A tryptophan on one of the target's helices was the landmark of this binding site, offering a broad aromatic ring with a histidine beside it and an arginine in the preceding loop. The target was the long form of the type VI secretion system protein TssL from an unclassified Pseudoalteromonas, possibly a single domain of it.

Target sequence: MVVKKSNDRIRISIKSESLFNQGNSQLLPSFQPILEKLALSLEGTKGRILITGHTDDTPISTDRYPSNWHLSLARATQVANSMAKSTNLSGRLWPEGKGAAEPIASNSDSASRSLNRRIEIDLLF

Starting minibinder, 91 residues: MKNLSEEKKKELYEQAYKEILEKEGLSVFGHLKFSDVMAEFAAEEGLKPEMIEKLEKAVEKFKKEKEPVLVAMFSFLLKVFKRLRELAKEA

All structures and binding outcomes described here were computed rather than measured.

In the starting model, binder residues Phe41, Ala42 and Glu45 of helix 2 and Leu77 and Phe81 of helix 4 gathered around target Trp69. Binder helix 3 lay along the target loop carrying Arg64, and the binder loop before helix 2 met the target strand containing Trp94. Each mutant was made from, and compared with, the best design so far, called the reference. All mutations were in the binder.

His31→Ser/Glu45→Asp gave a predicted loss. In the binder loop, His31 had rested on target Ser90 and formed a backbone hydrogen bond with Gly91, whereas Ser31 lay against target Trp94. Asp45 kept the charge of glutamate but, one methylene shorter, no longer reached target Trp69. Either change could have been responsible.

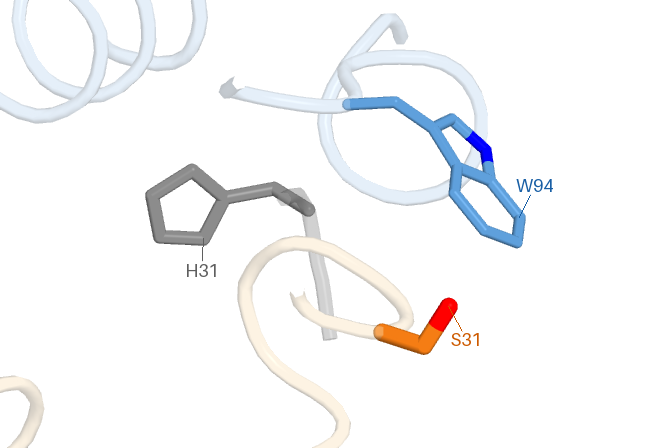
His31→Ser near target Trp94, with the old binder laid onto the new pose, the old side chain gray, the new one orange and the target blue. The close-ups each come from a single predicted structure, whose polar contacts are dashed; some don't hold up in repeat predictions, and the text doesn't count them.

Glu45→Arg/Ala58→Met also produced a predicted loss. Arg45 left target Trp69 and only grazed Ser67. On helix 3, Met58 touched target Pro66 and His70 instead of Arg64, while binder Met51 lost Pro66 and binder Phe74 lost His70. The larger side chain may have merely displaced its neighbors.

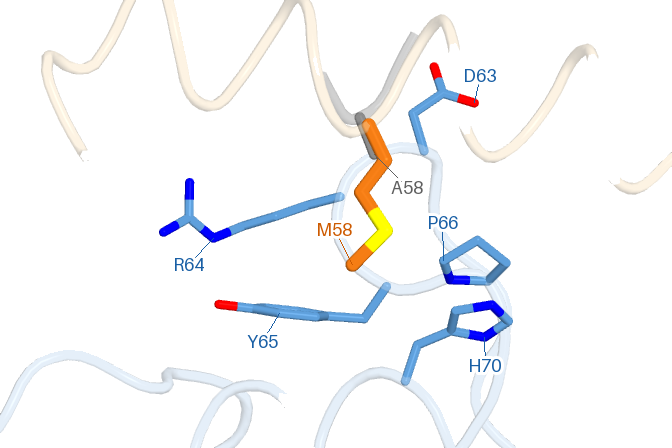
Ala58→Met among target Arg64, Pro66 and His70.

Phe34→Met/Val37→Thr brought a predicted gain and became the reference. The contacts did not explain it: loop residue 34 lost its packing against target Leu73, and Thr37 on helix 2 only brushed target Lys98. Threonine resembles valine in shape but carries a hydroxyl, which perhaps suited this charged neighborhood.

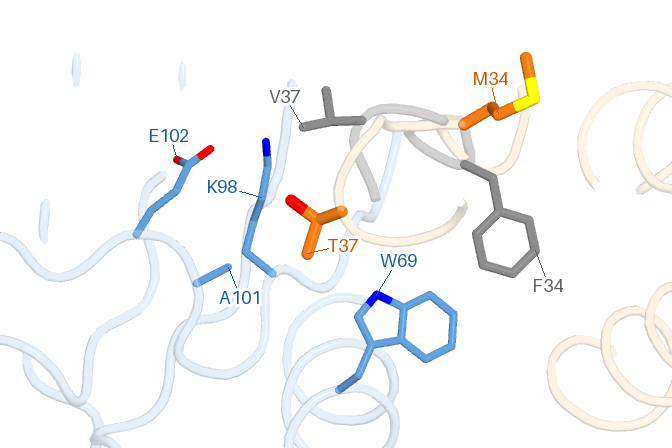
Phe34→Met/Val37→Thr with target Trp69, Lys98 and Glu102, the old binder laid onto the new pose.

With Glu6→Lys came another predicted gain, and the mutation was kept. Neither side chain at this helix 1 position held a contact with the target, although binder Leu32 now packed against target Pro95. Any benefit of the charge reversal was presumably indirect.

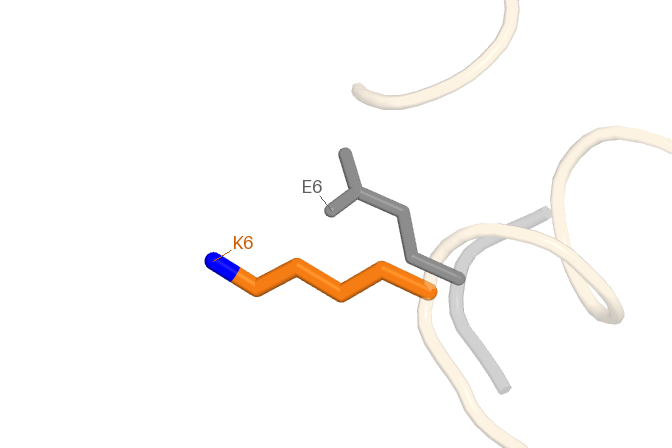
Glu6→Lys, with no target residue close enough to be drawn.

Lys33→Ala/Ala72→Ile caused a large predicted loss. In the reference, loop residue Lys33 had touched target Leu50 and Trp94, formed a salt bridge with Glu96 and bonded backbone to backbone with Pro95. Ala33 retained only packing against Glu96, and binder Ala42 lost target Trp69. Position 72, on helix 4, made no steady target contact before or after.

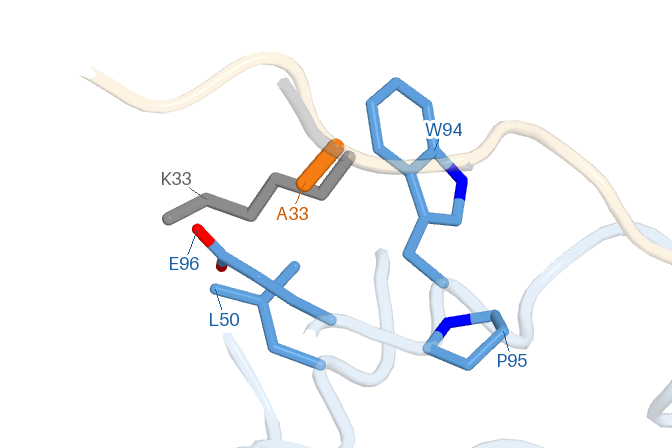
Lys33→Ala beside target Leu50, Trp94, Pro95 and Glu96.

Lys33→Ala/Glu40→Lys/Phe41→Ile yielded a predicted gain, and all three mutations were carried forward. This time Ala33 kept the backbone bond to target Pro95 and the packing against Trp94 and Glu96. On helix 2, Ile41 held target Trp69 and added Lys98, while position 40 stayed out of the interface. The Lys33 salt bridge was therefore dispensable here, which cast suspicion on Ile72 in the previous mutant, where its bulk may have disturbed the binder's own packing.

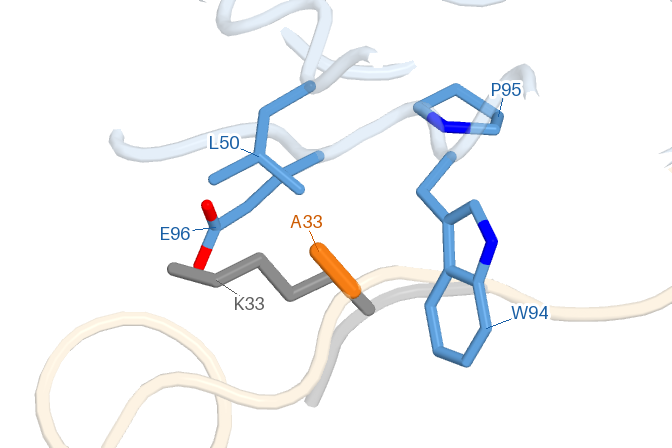
Lys33→Ala with target Leu50 and the stretch from Trp94 to Glu96.

A predicted loss followed Leu32→Ala/Phe81→Tyr. Shortening loop residue 32 removed its contact with target Pro95. On helix 4, Tyr81 formed a hydrogen bond to target His70 but gave up the packing of phenylalanine against Trp69. The new polar contact apparently did not make up for the nonpolar surface surrendered.

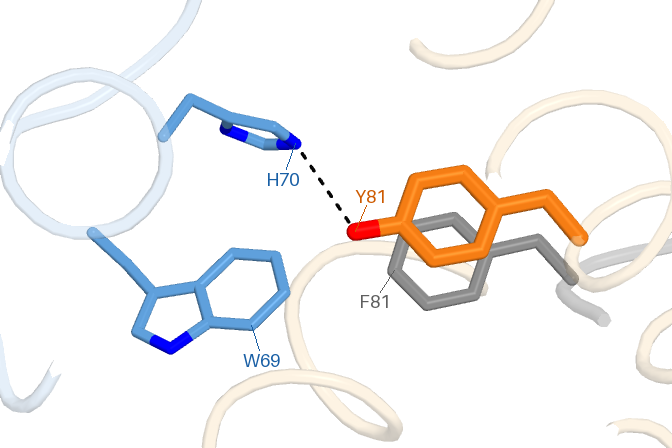
Phe81→Tyr next to target Trp69 and His70.

For Lys54→Ala/Glu65→Arg/Val69→Lys, the predicted loss was large. Binder positions 54 and 69 still touched target Pro66 and Asn81, respectively. On helix 3, however, Glu65 had formed a salt bridge with target Arg64, and Arg65 put a like charge in its place. Repulsion was a plausible cause, although binder Phe29 also came away from target Ala80, Asn81 and Pro95.

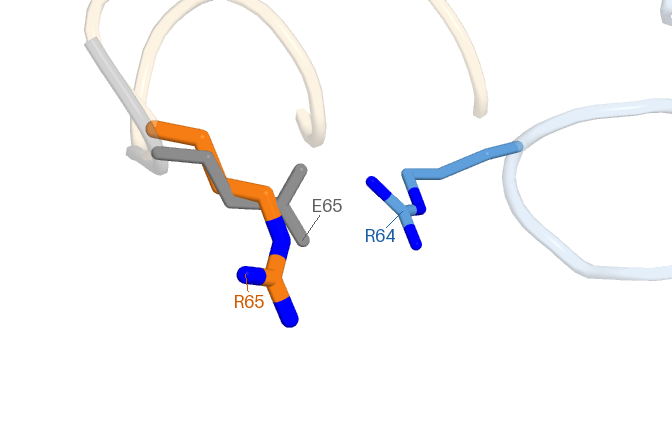
Glu65→Arg beside target Arg64.

Met38→Leu/Leu55→Phe likewise led to a large predicted loss. From helix 2, Met38 had spanned target Trp69 and Leu73 on the helix and Glu96 and Gly97 on the strand. Leucine, branched and shorter in reach, touched only Glu96. On helix 3, Phe55 settled against target His70, which Leu55 had only skimmed.

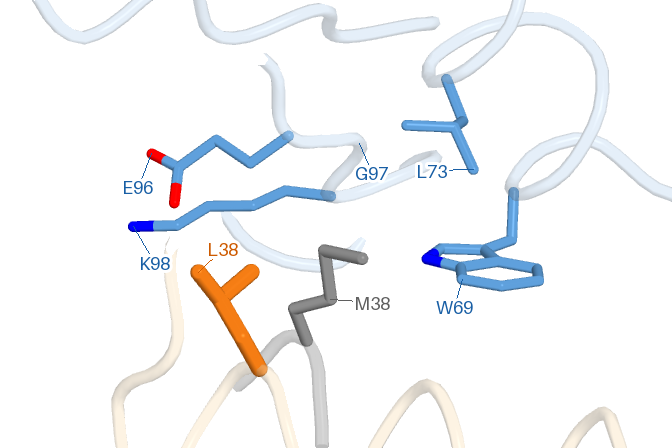
Met38→Leu among target Trp69, Leu73, Glu96 and Gly97.

Phe29→Met/Leu55→Phe left the prediction essentially unchanged, and the reference stood. In the binder loop, Met29 covered target Ala80, Asn81 and Pro95 as phenylalanine had. Phe55 reached target Pro66, Trp69 and His70, but binder Glu45 and Met51 lost His70, suggesting an even trade. Because Phe55 was tolerated here, Leu38 was the likelier source of the preceding loss.

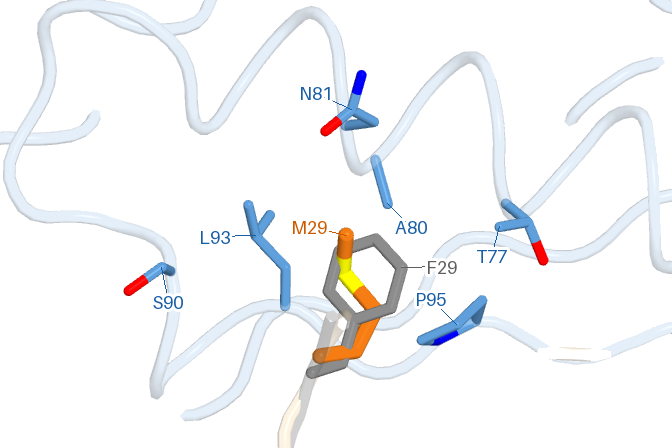
Phe29→Met near target Ala80, Asn81 and Pro95.

Thr37→Tyr/Leu55→Glu/Lys57→Tyr resulted in a large predicted loss. Tyr37 still lay against target Lys98 and Glu102 but lacked the hydrogen bond that Thr37 made to Glu102 in the reference. On helix 3, Glu55 bonded to target His70 and Tyr57 leaned on target Asp63. These additions may have been outweighed by disruption near the target strand, where binder Ser35 lost its backbone hydrogen bond to Glu96.

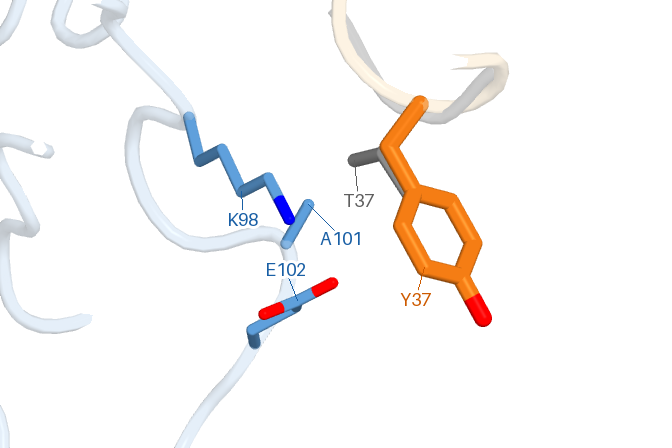
Thr37→Tyr with target Lys98, Ala101 and Glu102.

A large loss was also predicted for Met38→Lys/Leu55→His/Glu65→Lys. Like leucine before it, Lys38 kept only target Glu96. Lysine is long and flexible, but its charge probably suited the surface of target Trp69 and Leu73 poorly. His55 formed a hydrogen bond to target His70, while Lys65 lost target Arg64 altogether, so the damage could not be assigned to one position.

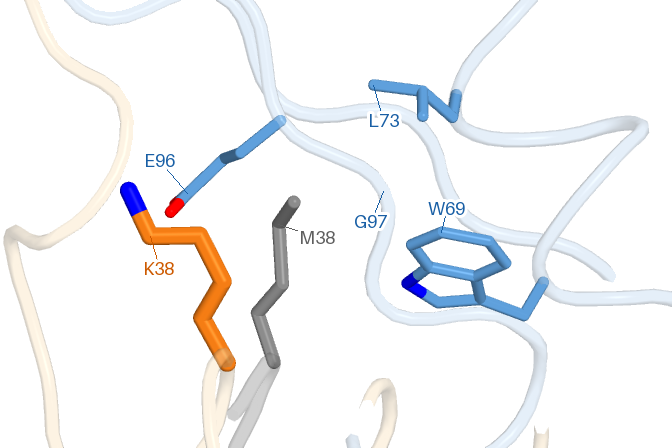
Met38→Lys among target Trp69, Leu73, Glu96 and Gly97.

Val69→Glu/Phe74→Leu registered a predicted loss. Both positions lay on helix 4. Binder Glu69 preserved the contact with target Asn81, but Leu74 did not replace the aromatic ring against target His70 and Ala74. The missing packing was the simpler explanation, though the added charge could have contributed.

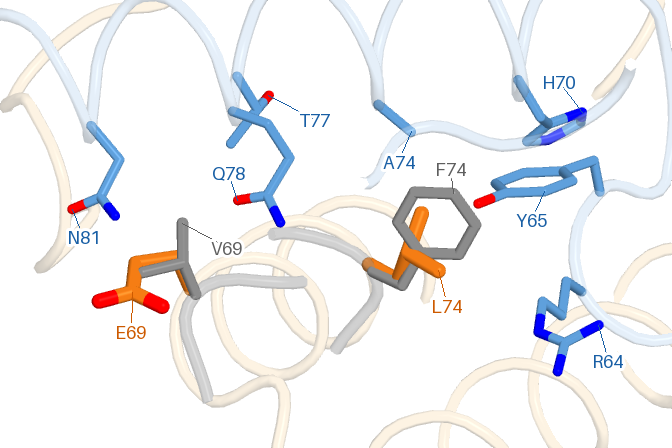
Val69→Glu/Phe74→Leu near target His70, Ala74 and Asn81.

Lys57→Arg/Glu65→Phe incurred a large predicted loss. Binder position 57 remained at the fringe of target Asp63. Phe65 lay against target Arg64 but could not form a salt bridge, the binder shifted, and its Phe29 lost target Ala80, Asn81 and Pro95. Charge pairing with Arg64 thus seemed to help hold the binder in position.

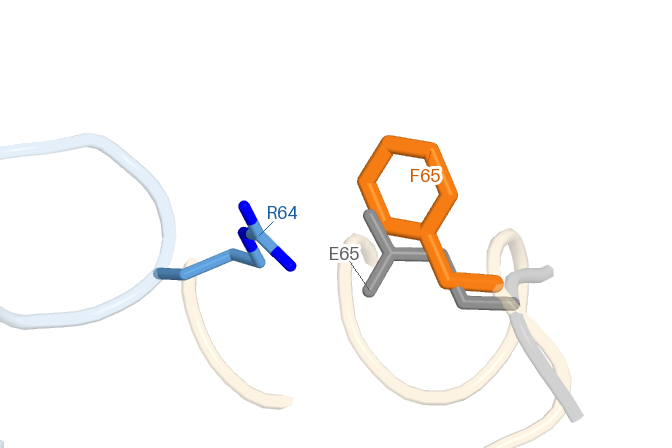
Glu65→Phe beside target Arg64.

The outcome of Glu45→Lys/Met51→Arg was a large predicted loss. Glu45 had packed against target Trp69 and His70, and Met51 of helix 3 against target Pro66 and His70. The mutant could not be placed reliably on the target, so its contacts were unknown. Long, positively charged side chains may have been ill suited to this cluster of rings.

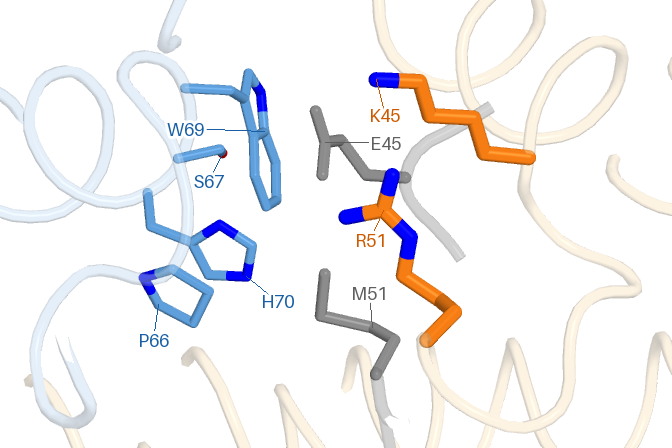
Glu45→Lys/Met51→Arg with target Pro66, Ser67, Trp69 and His70.

Met38→Gln made no appreciable difference to the prediction and was not adopted. Gln38 lost target Leu73 but still packed against Trp69 and Glu96, and it formed hydrogen bonds to Trp69 and the backbone of Gly97. Uncharged and similar to methionine in reach, glutamine apparently bridged the target's helix and strand by more polar means.

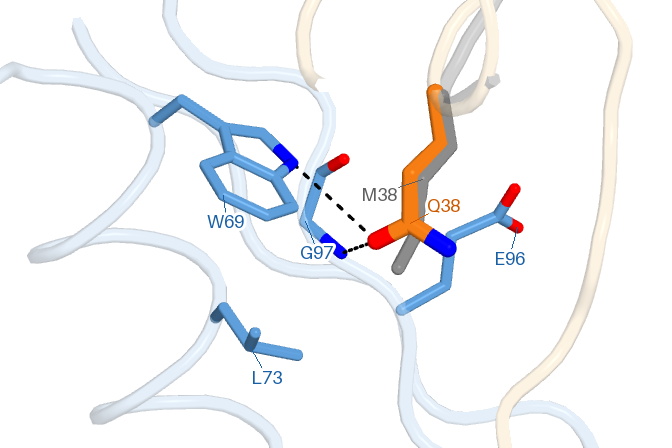
Met38→Gln among target Trp69, Leu73, Glu96 and Gly97.

Glu45→Arg/Met51→Leu/Ala58→Tyr showed a large predicted loss. No dependable bound arrangement emerged, leaving no new contacts to interpret. The mutations again altered the binder's partners for target Pro66, Trp69 and His70, and tyrosine may have been too bulky where alanine had sat against target Arg64.

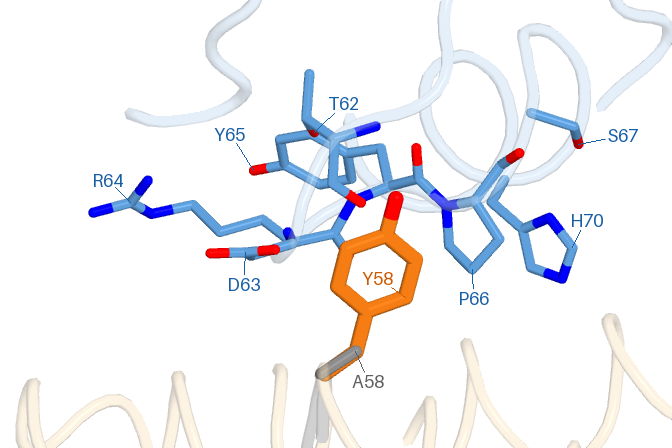
Ala58→Tyr near target Arg64, Tyr65 and Pro66, with the mutant laid onto the earlier design's pose.

Phe29→Ile/Leu32→Thr/Ile41→Val came out as a predicted loss. Ile29 retained the partners of phenylalanine, but Thr32 only grazed target Trp94 and Pro95, and Val41 kept target Trp69 while losing Lys98. Although some contacts appeared elsewhere, the smaller side chains probably loosened the fit along the target strand.

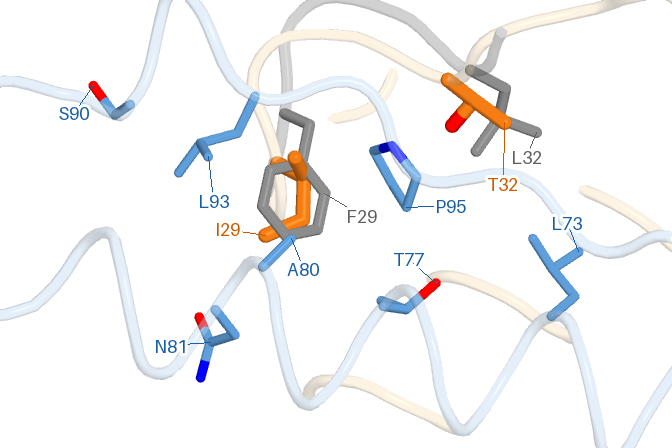
Phe29→Ile/Leu32→Thr near target Ala80, Asn81 and Pro95.

Phe29→Glu/Ala58→Arg/Val69→Ser gave a large predicted loss. Glu29 made only glancing contacts around target Ala80 and Asn81 and none with Pro95, as might be expected of a carboxylate on a largely nonpolar patch. Binder Arg58 formed a hydrogen bond to the backbone of target Arg64, and binder Ser69 one to target Asn81, but binder Met51 and Lys54 both lost target Pro66. Again, added hydrogen bonds seemed not to repay lost packing.

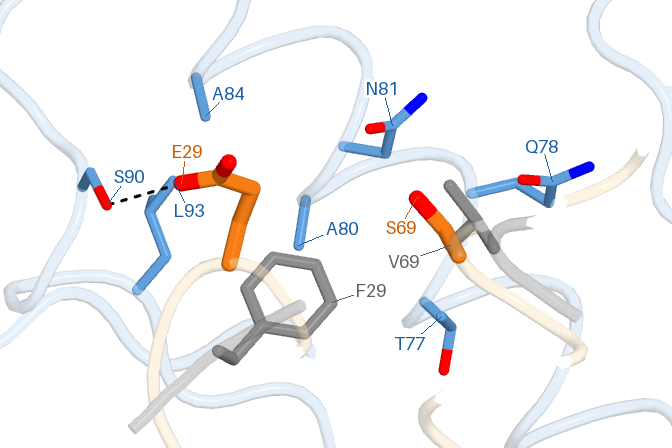
Phe29→Glu/Val69→Ser with target Ala80, Asn81, Ala84, Ser90 and Leu93.

The best design overall therefore carried Glu6→Lys/Lys33→Ala/Phe34→Met/Val37→Thr/Glu40→Lys/Phe41→Ile. It represented a large predicted gain over the start, and its interface was modelled with confidence.

Final sequence: MKNLSKEKKKELYEQAYKEILEKEGLSVFGHLAMSDTMAKIAAEEGLKPEMIEKLEKAVEKFKKEKEPVLVAMFSFLLKVFKRLRELAKEA

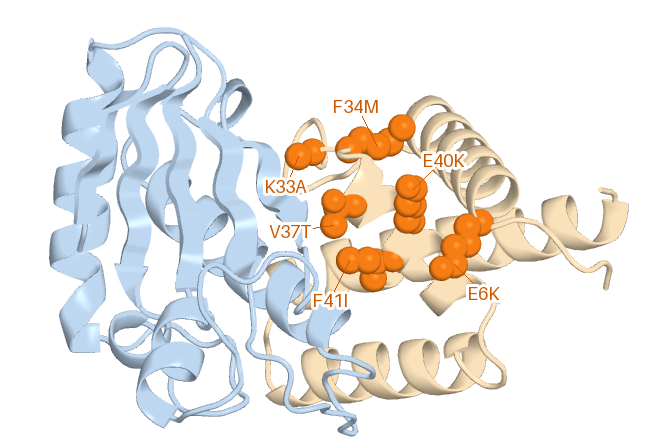
The whole final complex, with the target pale blue, the binder pale orange and the side chains that differ from the start as orange spheres.

The predictions favored a binder that enclosed target Trp69, His70 and Leu73 with mostly nonpolar side chains, supplied by Met38, Ile41, Ala42, Met51, Met73, Phe74, Leu77 and Phe81, together with Glu45. Binder position 38 seemed to need an uncharged side chain able to reach both target Trp69 and Gly97, with methionine or glutamine serving. On one flank, the favored design paired an acidic binder residue, Glu65, with target Arg64 and kept binder Ala58 small. On the other, it placed phenylalanine at 29, where methionine was tolerated, and leucine at 32 against target Pro95. Alanine sufficed at binder position 33 when its backbone bond survived, and the small hydroxyl-bearing Ser35 and Thr37 bonded to target Glu96 and Glu102.

The changes to avoid, inferred from mutants with several mutations each, were positive charge at binder positions 38, 45 or 65, any removal of the glutamates at 45 and 65, negative charge at 29, smaller side chains at 32 or 74, and added bulk at 37, 58 or 72. The predictions generally favored preserving close packing and the salt bridge to target Arg64 over adding hydrogen bonds at their expense.